Designing a nanobody against a salmonid condensin subunit

The target was the condensin complex subunit 1 C-terminal domain-containing protein from Salmoninae, possibly a single domain of it. The binding site was a mostly helical surface with a mix of hydrophobic and acidic side chains. All structures and outcomes here were computed, and none was measured in an assay.

Target sequence: MYACGAHDLGLNFINELIVRFCHCPKWVGRQAFAFICQAIVEEDCMPMDQFAQHLLPSLLSLSSDPVANVRVLVAKALRQSVMEKAYFKEPGSAYSDELEETVMALQADKDRDSHGISSDA

Starting nanobody, numbered sequentially rather than by an antibody scheme: DVQLVESGGGVVQPGGSLRLSCVASGYSVADSLTGWYRQAPGKEREKVAHIFFLGPTIYADSAKGRFTISRDESKNTVYLQMNSLRPEDTAAYYCRAIDFVGLGPYWGQGTLVTVSS

Structure prediction before any mutation:
């Protein structure tokens, strides 16, 4: 394993990511959180069970962010990176169902925007 | 434009040391995730080490205790100090960077490290 979970990166670092980026009052900071999560997953910086425990809930909370640019990056991170990991593809996994439902909801939101209502993303 | 330039590779005896440099332009290493990768002939490219913008570092098991990743923000450079080198460390070494604004990933062209008697 390239990294051994939250203990190797440090729980203080994980908390700093959440406080500084996920809860940033500015949308560009919240967008950066989604991108950082995608990078952690793509670069295998932590085991996926630790990512699921410590970062994924915060990433999913941004799927309902008021700013479309943030929701677009959440969808990208989920579809292109998180959902591609074997850990999240296991049959009957609660993560698999929740992730798919979240991505489908984000996809439908994007399609409504492209058909002429509400904010760009 | 974003550019990564690696240097510091060469031929060294087993047990020797090398320091690789990755000079970045077009973005700040302080606002990025930077990694060193390597690819030996006939093998897949593998991760060696990463350094996060806030300081944490992560190493592959094969590098732990022997390699140190670091950065110098004043020179916009990331380093890989490689000690106790072994023949199996022979590879082309690549720098890869991802910045906060989502540009990238960017790759350097690589620097060759050969560890042989």
């Amino acid at each position: 394993m390239y990294a051994c979970g939250a203990h190797d990166l440090g729980l203080n670092f994980i908390n700093e990511l959440i406080v500084r980026f996920c809860h940033c009052p500015k949308w560009v900071g919240r967008q950066a959180f989604a991108f950082i999560c995608q990078a952690i997953v793509e670069e295998d910086c932590m085991p996926m069970d630790q990512f699921a425990q410590h970062l994924l809930p915060s990433l999913l909370s941004l799927s309902s962010d008021p700013v479309a640019n943030v929701r677009v990056l959440v969808a990208k991170a989920l579809r292109q990176s998180v959902m591609e990991k074997a850990y999240f593809k296991e049959p009957g996994s609660a993560y698999s169902d929740e992730l798919e439902e979240t991505v489908m909801a984000l996809q439908a939101d994007k399609d409504r925007d492209s058909h002429g209502i509400s904010s760009d993303a | 434009d974003v550019q990564l330039v690696e240097s510091g590779g060469g031929v060294v005896q087993p047990g020797g040391s090398l320091r690789l440099s990755c000079v970045a332009s077009g973005y700040s290493v302080a606002d990025s995730l930077t990694g060193w990768y390597r690819q030996a002939p006939g093998k897949e490219r593998e991760k060696v080490a990463h350094i996060f913008f806030l300081g944490p570092t992560i190493y592959a098991d094969s590098a732990k205790g022997r390699f140190t990743i670091s950065r110098d923000e004043s020179k916009n450079t990331v380093y890989l100090q490689m000690n106790s080198l072994r023949p199996e460390d022979t590879a082309a070494y690549y720098c890869r960077a991802i910045d906060f604004v989502g540009l990238g990933p960017y790759w350097g062209q690589g620097t060759l490290v050969t560890v042989s008697s």

In the starting model, the binder's CDR2 loop lay against the target's L9, F13, E16, F21, I36, I40 and C45, while CDR3 reached F35, I36 and E43. The binder's Y37 and H50 hydrogen-bonded to the target's E43, and its R96 and K47 formed salt bridges with E43 and D44, respectively. Each round changed the binder and compared the variant with the current lead, initially this design.

Round 1 tried F52M/G102Y. F52, in CDR2, had packed against the target's L9, F13, I40 and C45, while G102, in CDR3, only grazed F35. When the pair was modeled, the complex was destabilized, and the variant could not be placed reliably. Flexible methionine may have filled the hydrophobic patch less well than a ring, or tyrosine may have strained CDR3.

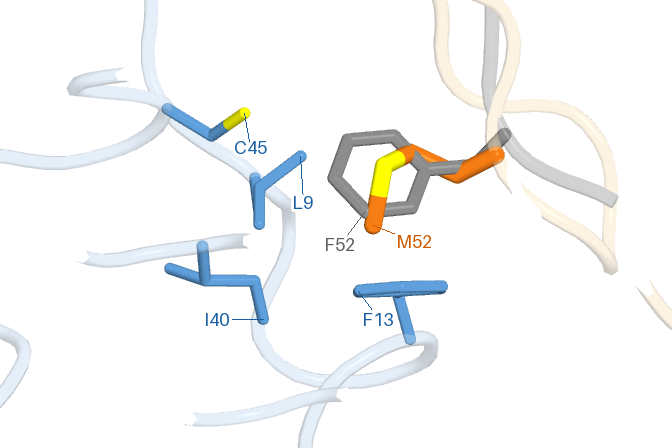
F52M beside the target's L9, F13, I40 and C45, with the old side chain gray, the new one orange and target residues blue. Each close-up shows one of several predicted models, with close polar atoms joined by dashes; the text follows the consensus of the predictions, so the two can differ.

Round 2 tried L54V/P56A in CDR2. Both original residues had rested on the target's F13, and L54 also met E16. The prediction was unfavorable, again without a dependable binding pose. Both substitutions removed carbon from around the target's F13, and alanine also gave up proline's backbone restraint, so either could have loosened the loop.

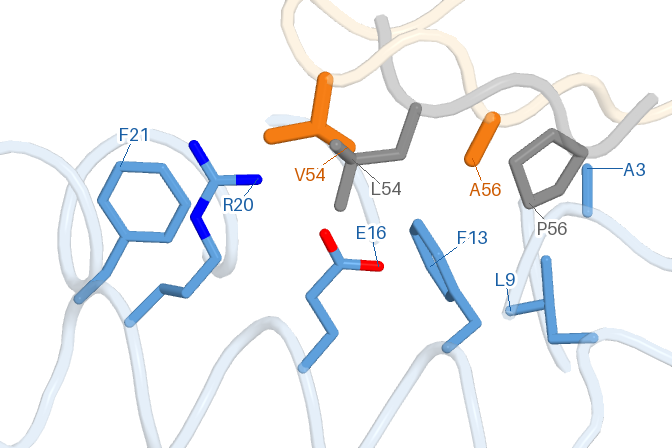
L54V/P56A near the target's L9, F13, E16 and R20.

Round 3 tried F53L/I98F. F53, in CDR2, had contacted the target's F21 and I36, and I98, in CDR3, had contacted F35 and E43. The variant was predicted to outperform the starting design by a wide margin and became the current lead. L53 kept its partners and added the target's L17, F98 lay across A39, E42 and E43, and the binder's H50 picked up C45. The broad ring plausibly covered this helix better, though the round could not divide the credit.

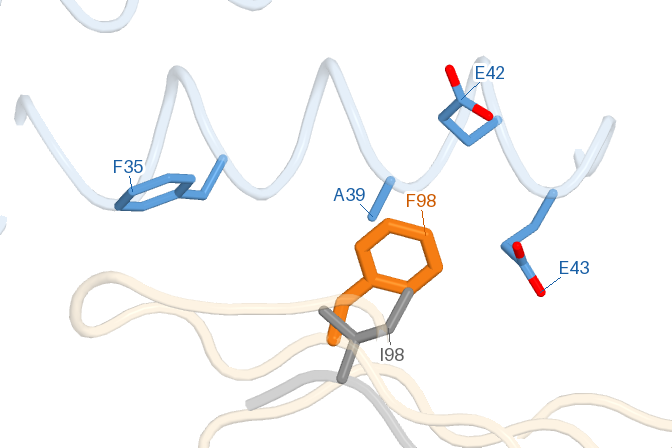
I98F among the target's F35, A39, E42 and E43.

Round 4 tried D99G, at a CDR3 residue that only brushed the target's F35. The computed consequence for complex formation was a large loss, and the lead stayed. Glycine touched just as little. Elsewhere, the binder's P56 gained the target's L9, but H50 lost C45 and R96 lost its packing against E43. Aspartate may have shaped CDR3 in a way that flexible glycine could not.

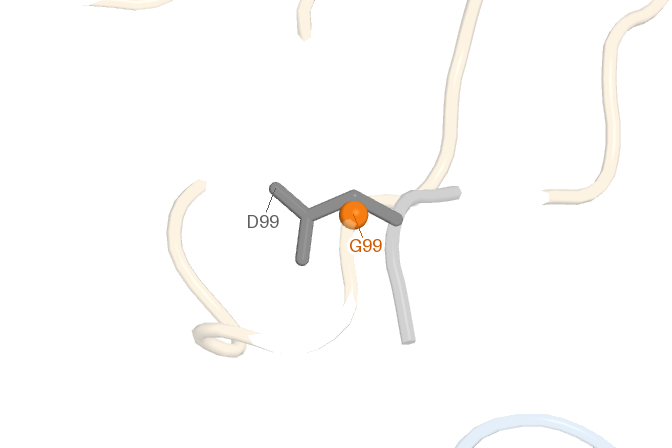
D99G, with no target residue close enough to be drawn.

Round 5 tried V101P/L103Y in CDR3. Both original residues had been marginal, V101 near the target's Q31 and F35, and L103 near F35. In this model, the pair left the binder better at binding, and it was carried forward. P101 skimmed the target's V28 and A32, and Y103 still scarcely met F35. These contacts did not explain the gain, although proline may have stiffened the loop.

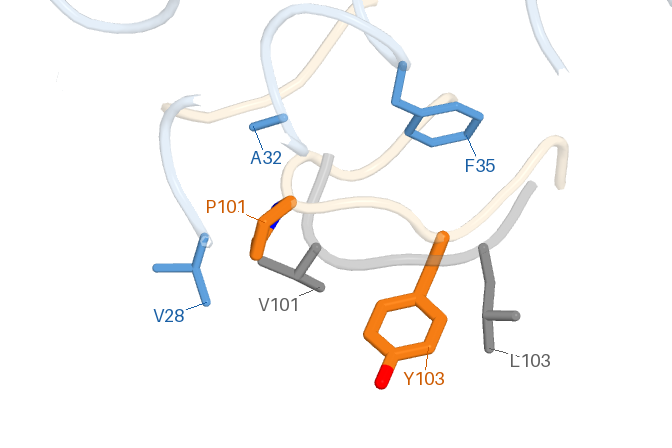
V101P/L103Y near the target's V28, A32 and F35.

Round 6 tried P105S, at a CDR3 position with no persistent target contact. The variant was expected to bind more tightly and became the current lead. Serine made no lasting contact either, so the effect was presumably indirect, perhaps through a more relaxed backbone. In models of this lead, the binder's Y103 sat against the target's Q31 and F35.

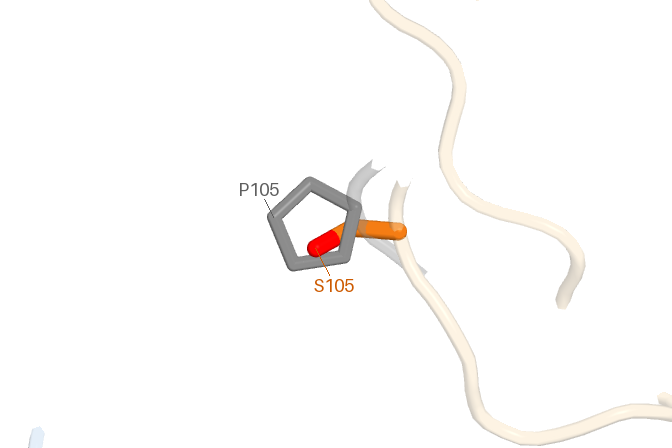
P105S, with no target residue within drawing range.

Round 7 tried Y103F. Besides packing on the target's Q31 and F35, the tyrosine had hydrogen-bonded to Q31. When the substitution was modeled, the stability of the complex was essentially unaffected, and the lead kept tyrosine. F103 packed on the target's F35 and L73, and a backbone hydrogen bond appeared between the binder's D61 and the target's M1. The bond to Q31 seemed dispensable, or at least replaceable.

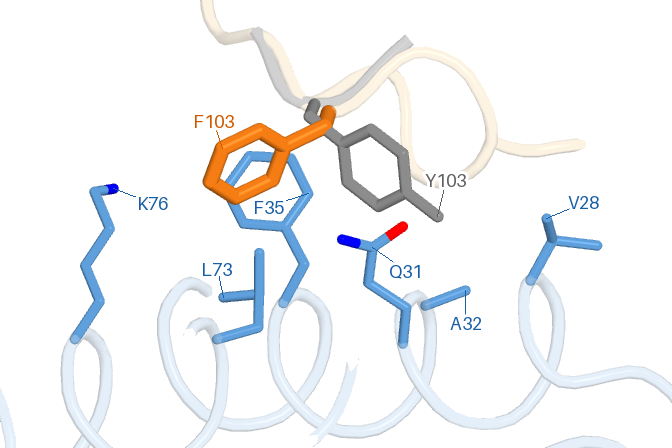
Y103F near the target's Q31, F35 and L73.

Round 8 tried F100L/G104H in CDR3. F100 had covered the target's F35, I36 and A39, while G104 hardly reached F35. The prediction was strongly unfavorable, and neither substitution was kept. L100 lost the target's A39, and H104 added no real contact. The binder's R96 gained a salt bridge to the target's E42, and Y103 reached A32, but these did not compensate. Reduced hydrophobic coverage or the loss of a loop glycine could have been responsible.

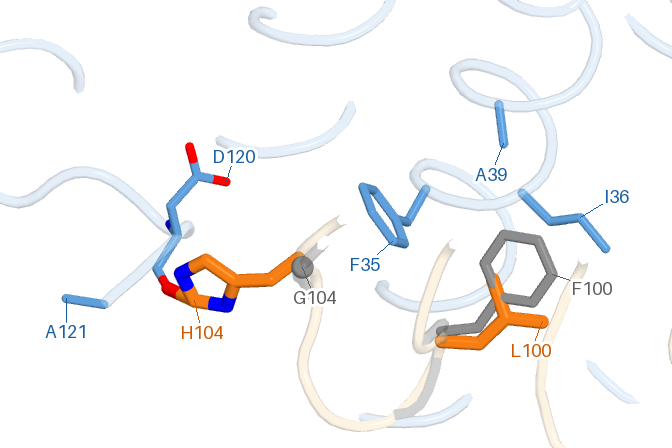
F100L/G104H near the target's F35, I36 and A39.

Round 9 tried L33I/G104D. L33, in CDR1, had packed on the target's A39, and G104 lay at the edge of F35. The current lead was predicted to remain the better binder. I33 only grazed the target's A39 and I40, and D104 stayed peripheral. Isoleucine branches closer to the backbone and may have fitted less well, while aspartate replaced a glycine and brought negative charge toward an acidic site.

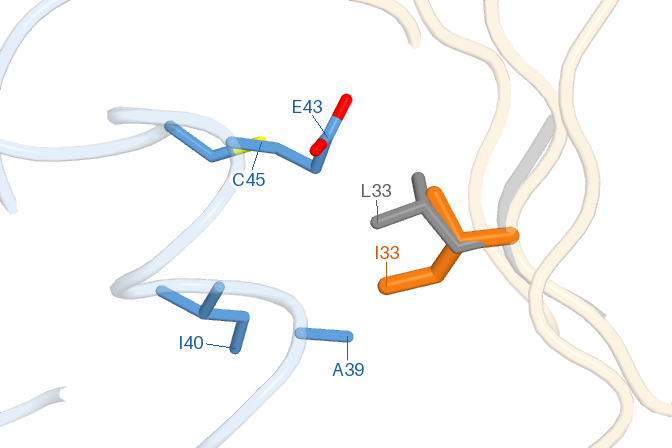
L33I beside the target's A39, I40, E43 and C45.

Round 10 tried L54M/F100W. L54 had contacted the target's F13, E16 and R20, and F100 had contacted F35, I36 and A39. The computed effect on complex formation was a loss, so the lead stayed. Yet M54 added the target's L17, W100 kept the same partners, and the binder's D61 hydrogen-bonded to the backbone of the target's M1. The contacts did not account for the result, and touching more residues need not mean fitting better.

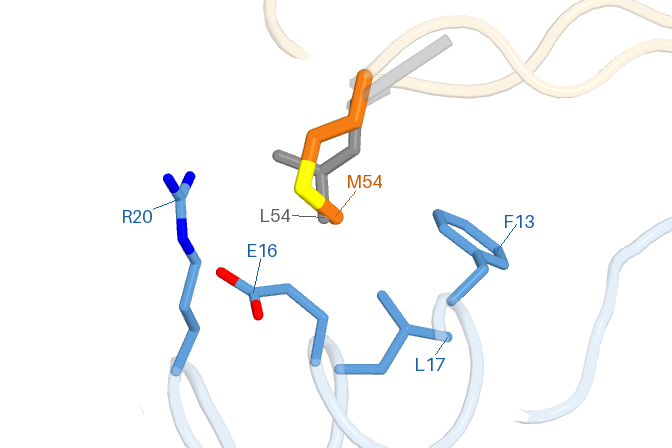
L54M beside the target's F13, E16, L17 and R20.

Round 11 tried F98I, restoring the starting residue where phenylalanine had spanned the target's F35, A39 and E43. In this model, the reversal left the binder worse at binding, and it was dropped. I98 retained only the target's F35. The binder's H50 lost its packing on E43 and C45, although K47 gained polar bonds to E43 and P56 reached L9. This single substitution suggested that I98F had contributed in round 3, perhaps by covering the target's A39.

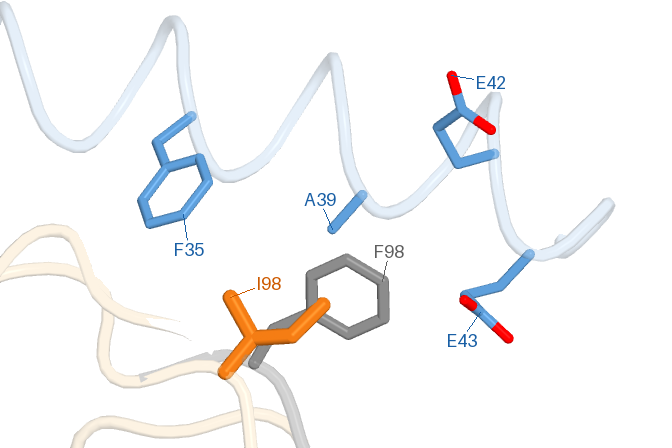
F98I among the target's F35, A39, E42 and E43.

Round 12 tried P56F/F98Y. P56 had rested on the target's F13, and F98 on F35, A39 and E43. The variant was expected to bind less tightly and was set aside. F56 added the target's L9, while Y98 added E42 and hydrogen-bonded to both E42 and E43. The binder's L33 and Y37 also packed on E43. The richer interface did not explain the decline, but losing proline's restraint or stripping water from the polar groups may have outweighed it.

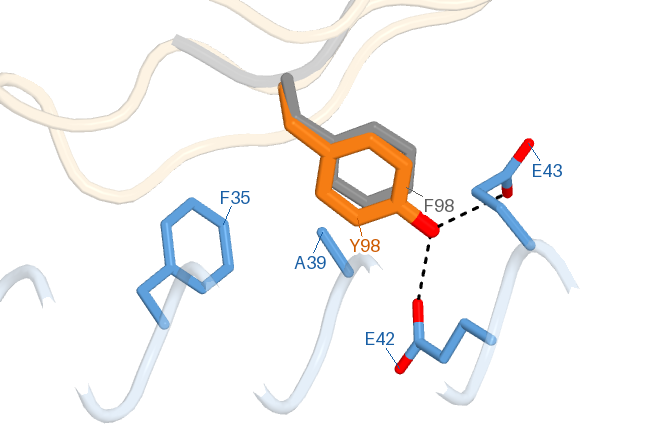
F98Y among the target's F35, A39, E42 and E43.

Round 13 tried F52V/P56I in CDR2. F52 had occupied the target's patch of L9, F13, I40 and C45, with P56 alongside on F13. When the pair was modeled, the complex was greatly destabilized, and the lead stayed. No trustworthy pose emerged. Valine was probably too short to span the patch, though the loss of proline was again a competing explanation.

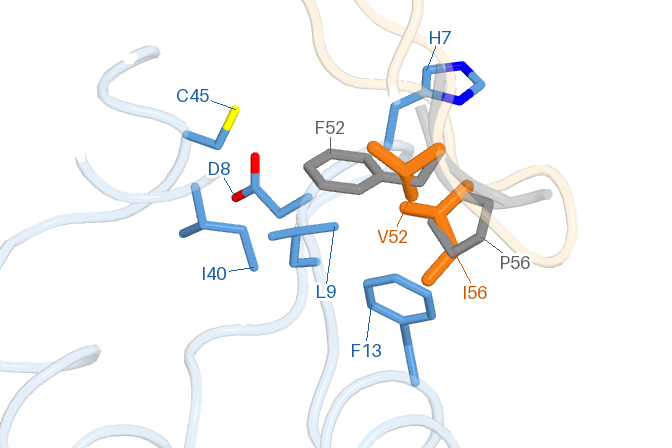
F52V/P56I laid onto the earlier design's pose, near the target's L9, F13, I40 and C45.

Round 14 tried F98I/Y103A. The two rings had flanked the target's F35, with F98 also on A39 and E43 and Y103 bonded to Q31. The prediction was strongly unfavorable, and the pair was dropped. Each new residue touched only the target's F35, while the binder's H50 lost packing and P56 gained L9 as in round 11. The decline exceeded that for F98I alone, suggesting that position 103 needed more bulk than alanine offered.

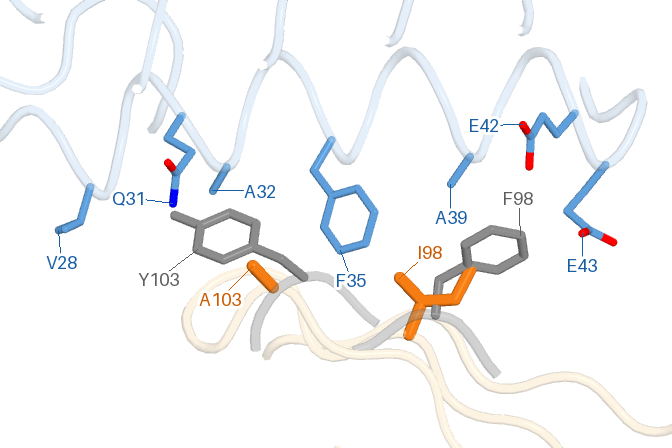
F98I/Y103A near the target's Q31, F35, A39 and E43.

Round 15 tried L33D/Y59N. L33 had packed on the target's A39, while Y59, in CDR2, had no consistent target contact. The current lead was predicted to remain by far the better binder, and the variant's position on the target was uncertain. Aspartate would have put a negative charge beside the target's nonpolar A39 and acidic E43, though losing Y59 might also have disturbed the nanobody itself.

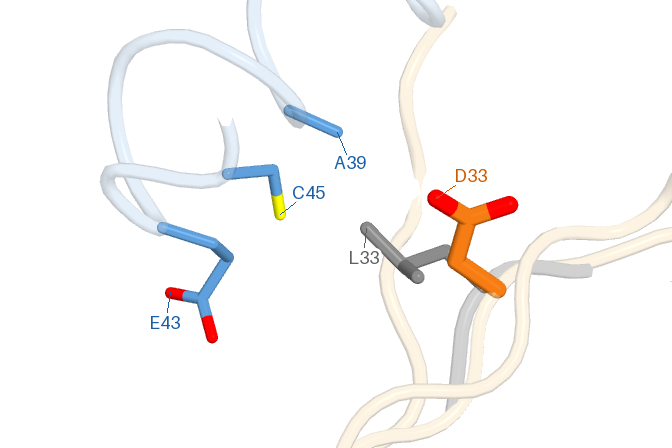
L33D laid onto the earlier design's pose, beside the target's A39, E43 and C45.

Round 16 tried L33N/L54Q. The first leucine had met the target's A39, and the second F13, E16 and R20. The computed consequence was a large loss, with no reliable pose, and the lead stayed. Both substitutions put polar amides where hydrocarbon had packed, and burying an amide without a hydrogen-bonding partner is generally costly.

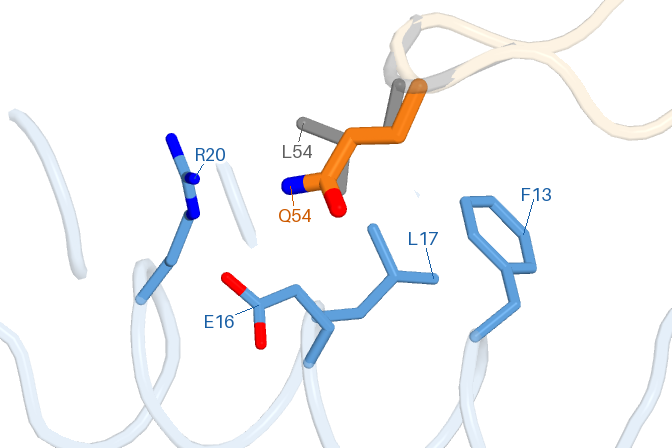
L54Q laid onto the earlier design's pose, beside the target's F13, E16, L17 and R20.

Round 17 tried F98L/Y103L. F98 had covered the target's F35, A39 and E43, and Y103 had engaged Q31 and F35. In this model, the binder was no better or worse at binding, and the lead was retained. L98 held the target's F35 and A39, and L103 held Q31 and F35. The binder's K47, H50 and P56 shifted contacts as in round 11, so those shifts alone were unlikely to explain that earlier decline. Neither position seemed to require a ring, and leucine at 98, unlike isoleucine, still reached the target's A39.

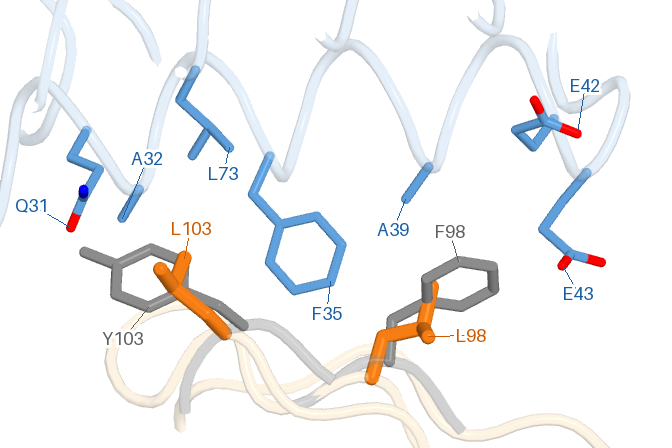
F98L/Y103L near the target's Q31, F35, A39 and E43.

Round 18 tried P56Y/T57N in CDR2. P56 had packed on the target's F13, and T57 lightly touched D8. The variant was expected to bind much less tightly and was not kept. Y56 still met the target's F13, N57 grazed A3, and the binder's L33 gained E43. These small changes did not explain so large a decline, which may have reflected an altered loop shape.

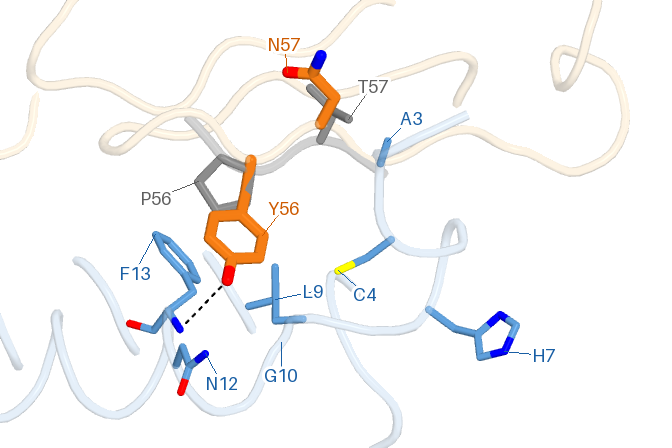
P56Y/T57N near the target's A3, L9 and F13.

The best design overall was the lead from round 6, carrying F53L/I98F/V101P/L103Y/P105S. It had a confidently modeled interface and was predicted to bind far better than the starting nanobody.

Final sequence: DVQLVESGGGVVQPGGSLRLSCVASGYSVADSLTGWYRQAPGKEREKVAHIFLLGPTIYADSAKGRFTISRDESKNTVYLQMNSLRPEDTAAYYCRAFDFPGYGSYWGQGTLVTVSS

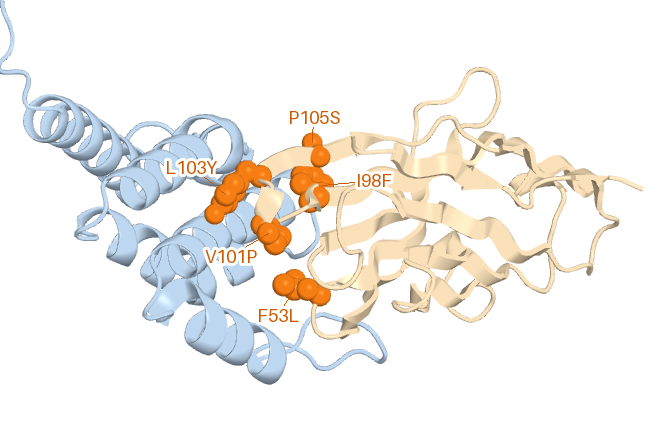
The whole final complex, with the target pale blue, the binder pale orange and side chains that differ from the start as orange spheres.

Taken together, the predictions favored hydrophobic coverage of two target regions. Around the target's L9, F13, F21, I40 and C45, the preferred CDR2 carried F52, L53, L54, P56 and I58. Every variant that altered position 52, 54 or 56 fared worse, although each carried two substitutions. Along the target's helix from Q31 to E43, the models favored phenylalanine at binder position 100, leucine at 33, and phenylalanine or leucine at 98, all reaching A39. Position 103 accepted tyrosine, phenylalanine or, alongside L98, leucine. The target's acidic E43 and D44 were met by the binder's Y37, H50, R96 and K47, a polar network that was retained but never tested by substitution.

The predictions also favored D99 and S105 in CDR3, and P101 as introduced with Y103, although positions 99, 101 and 105 hardly touched the target. They argued against glycine at 99, isoleucine at 98 and alanine at 103. More tentatively, because the substitutions came in pairs, they argued against polar residues at 33 and 54 and against replacing P56 or G104. Extra contacts and hydrogen bonds did not by themselves bring a predicted gain.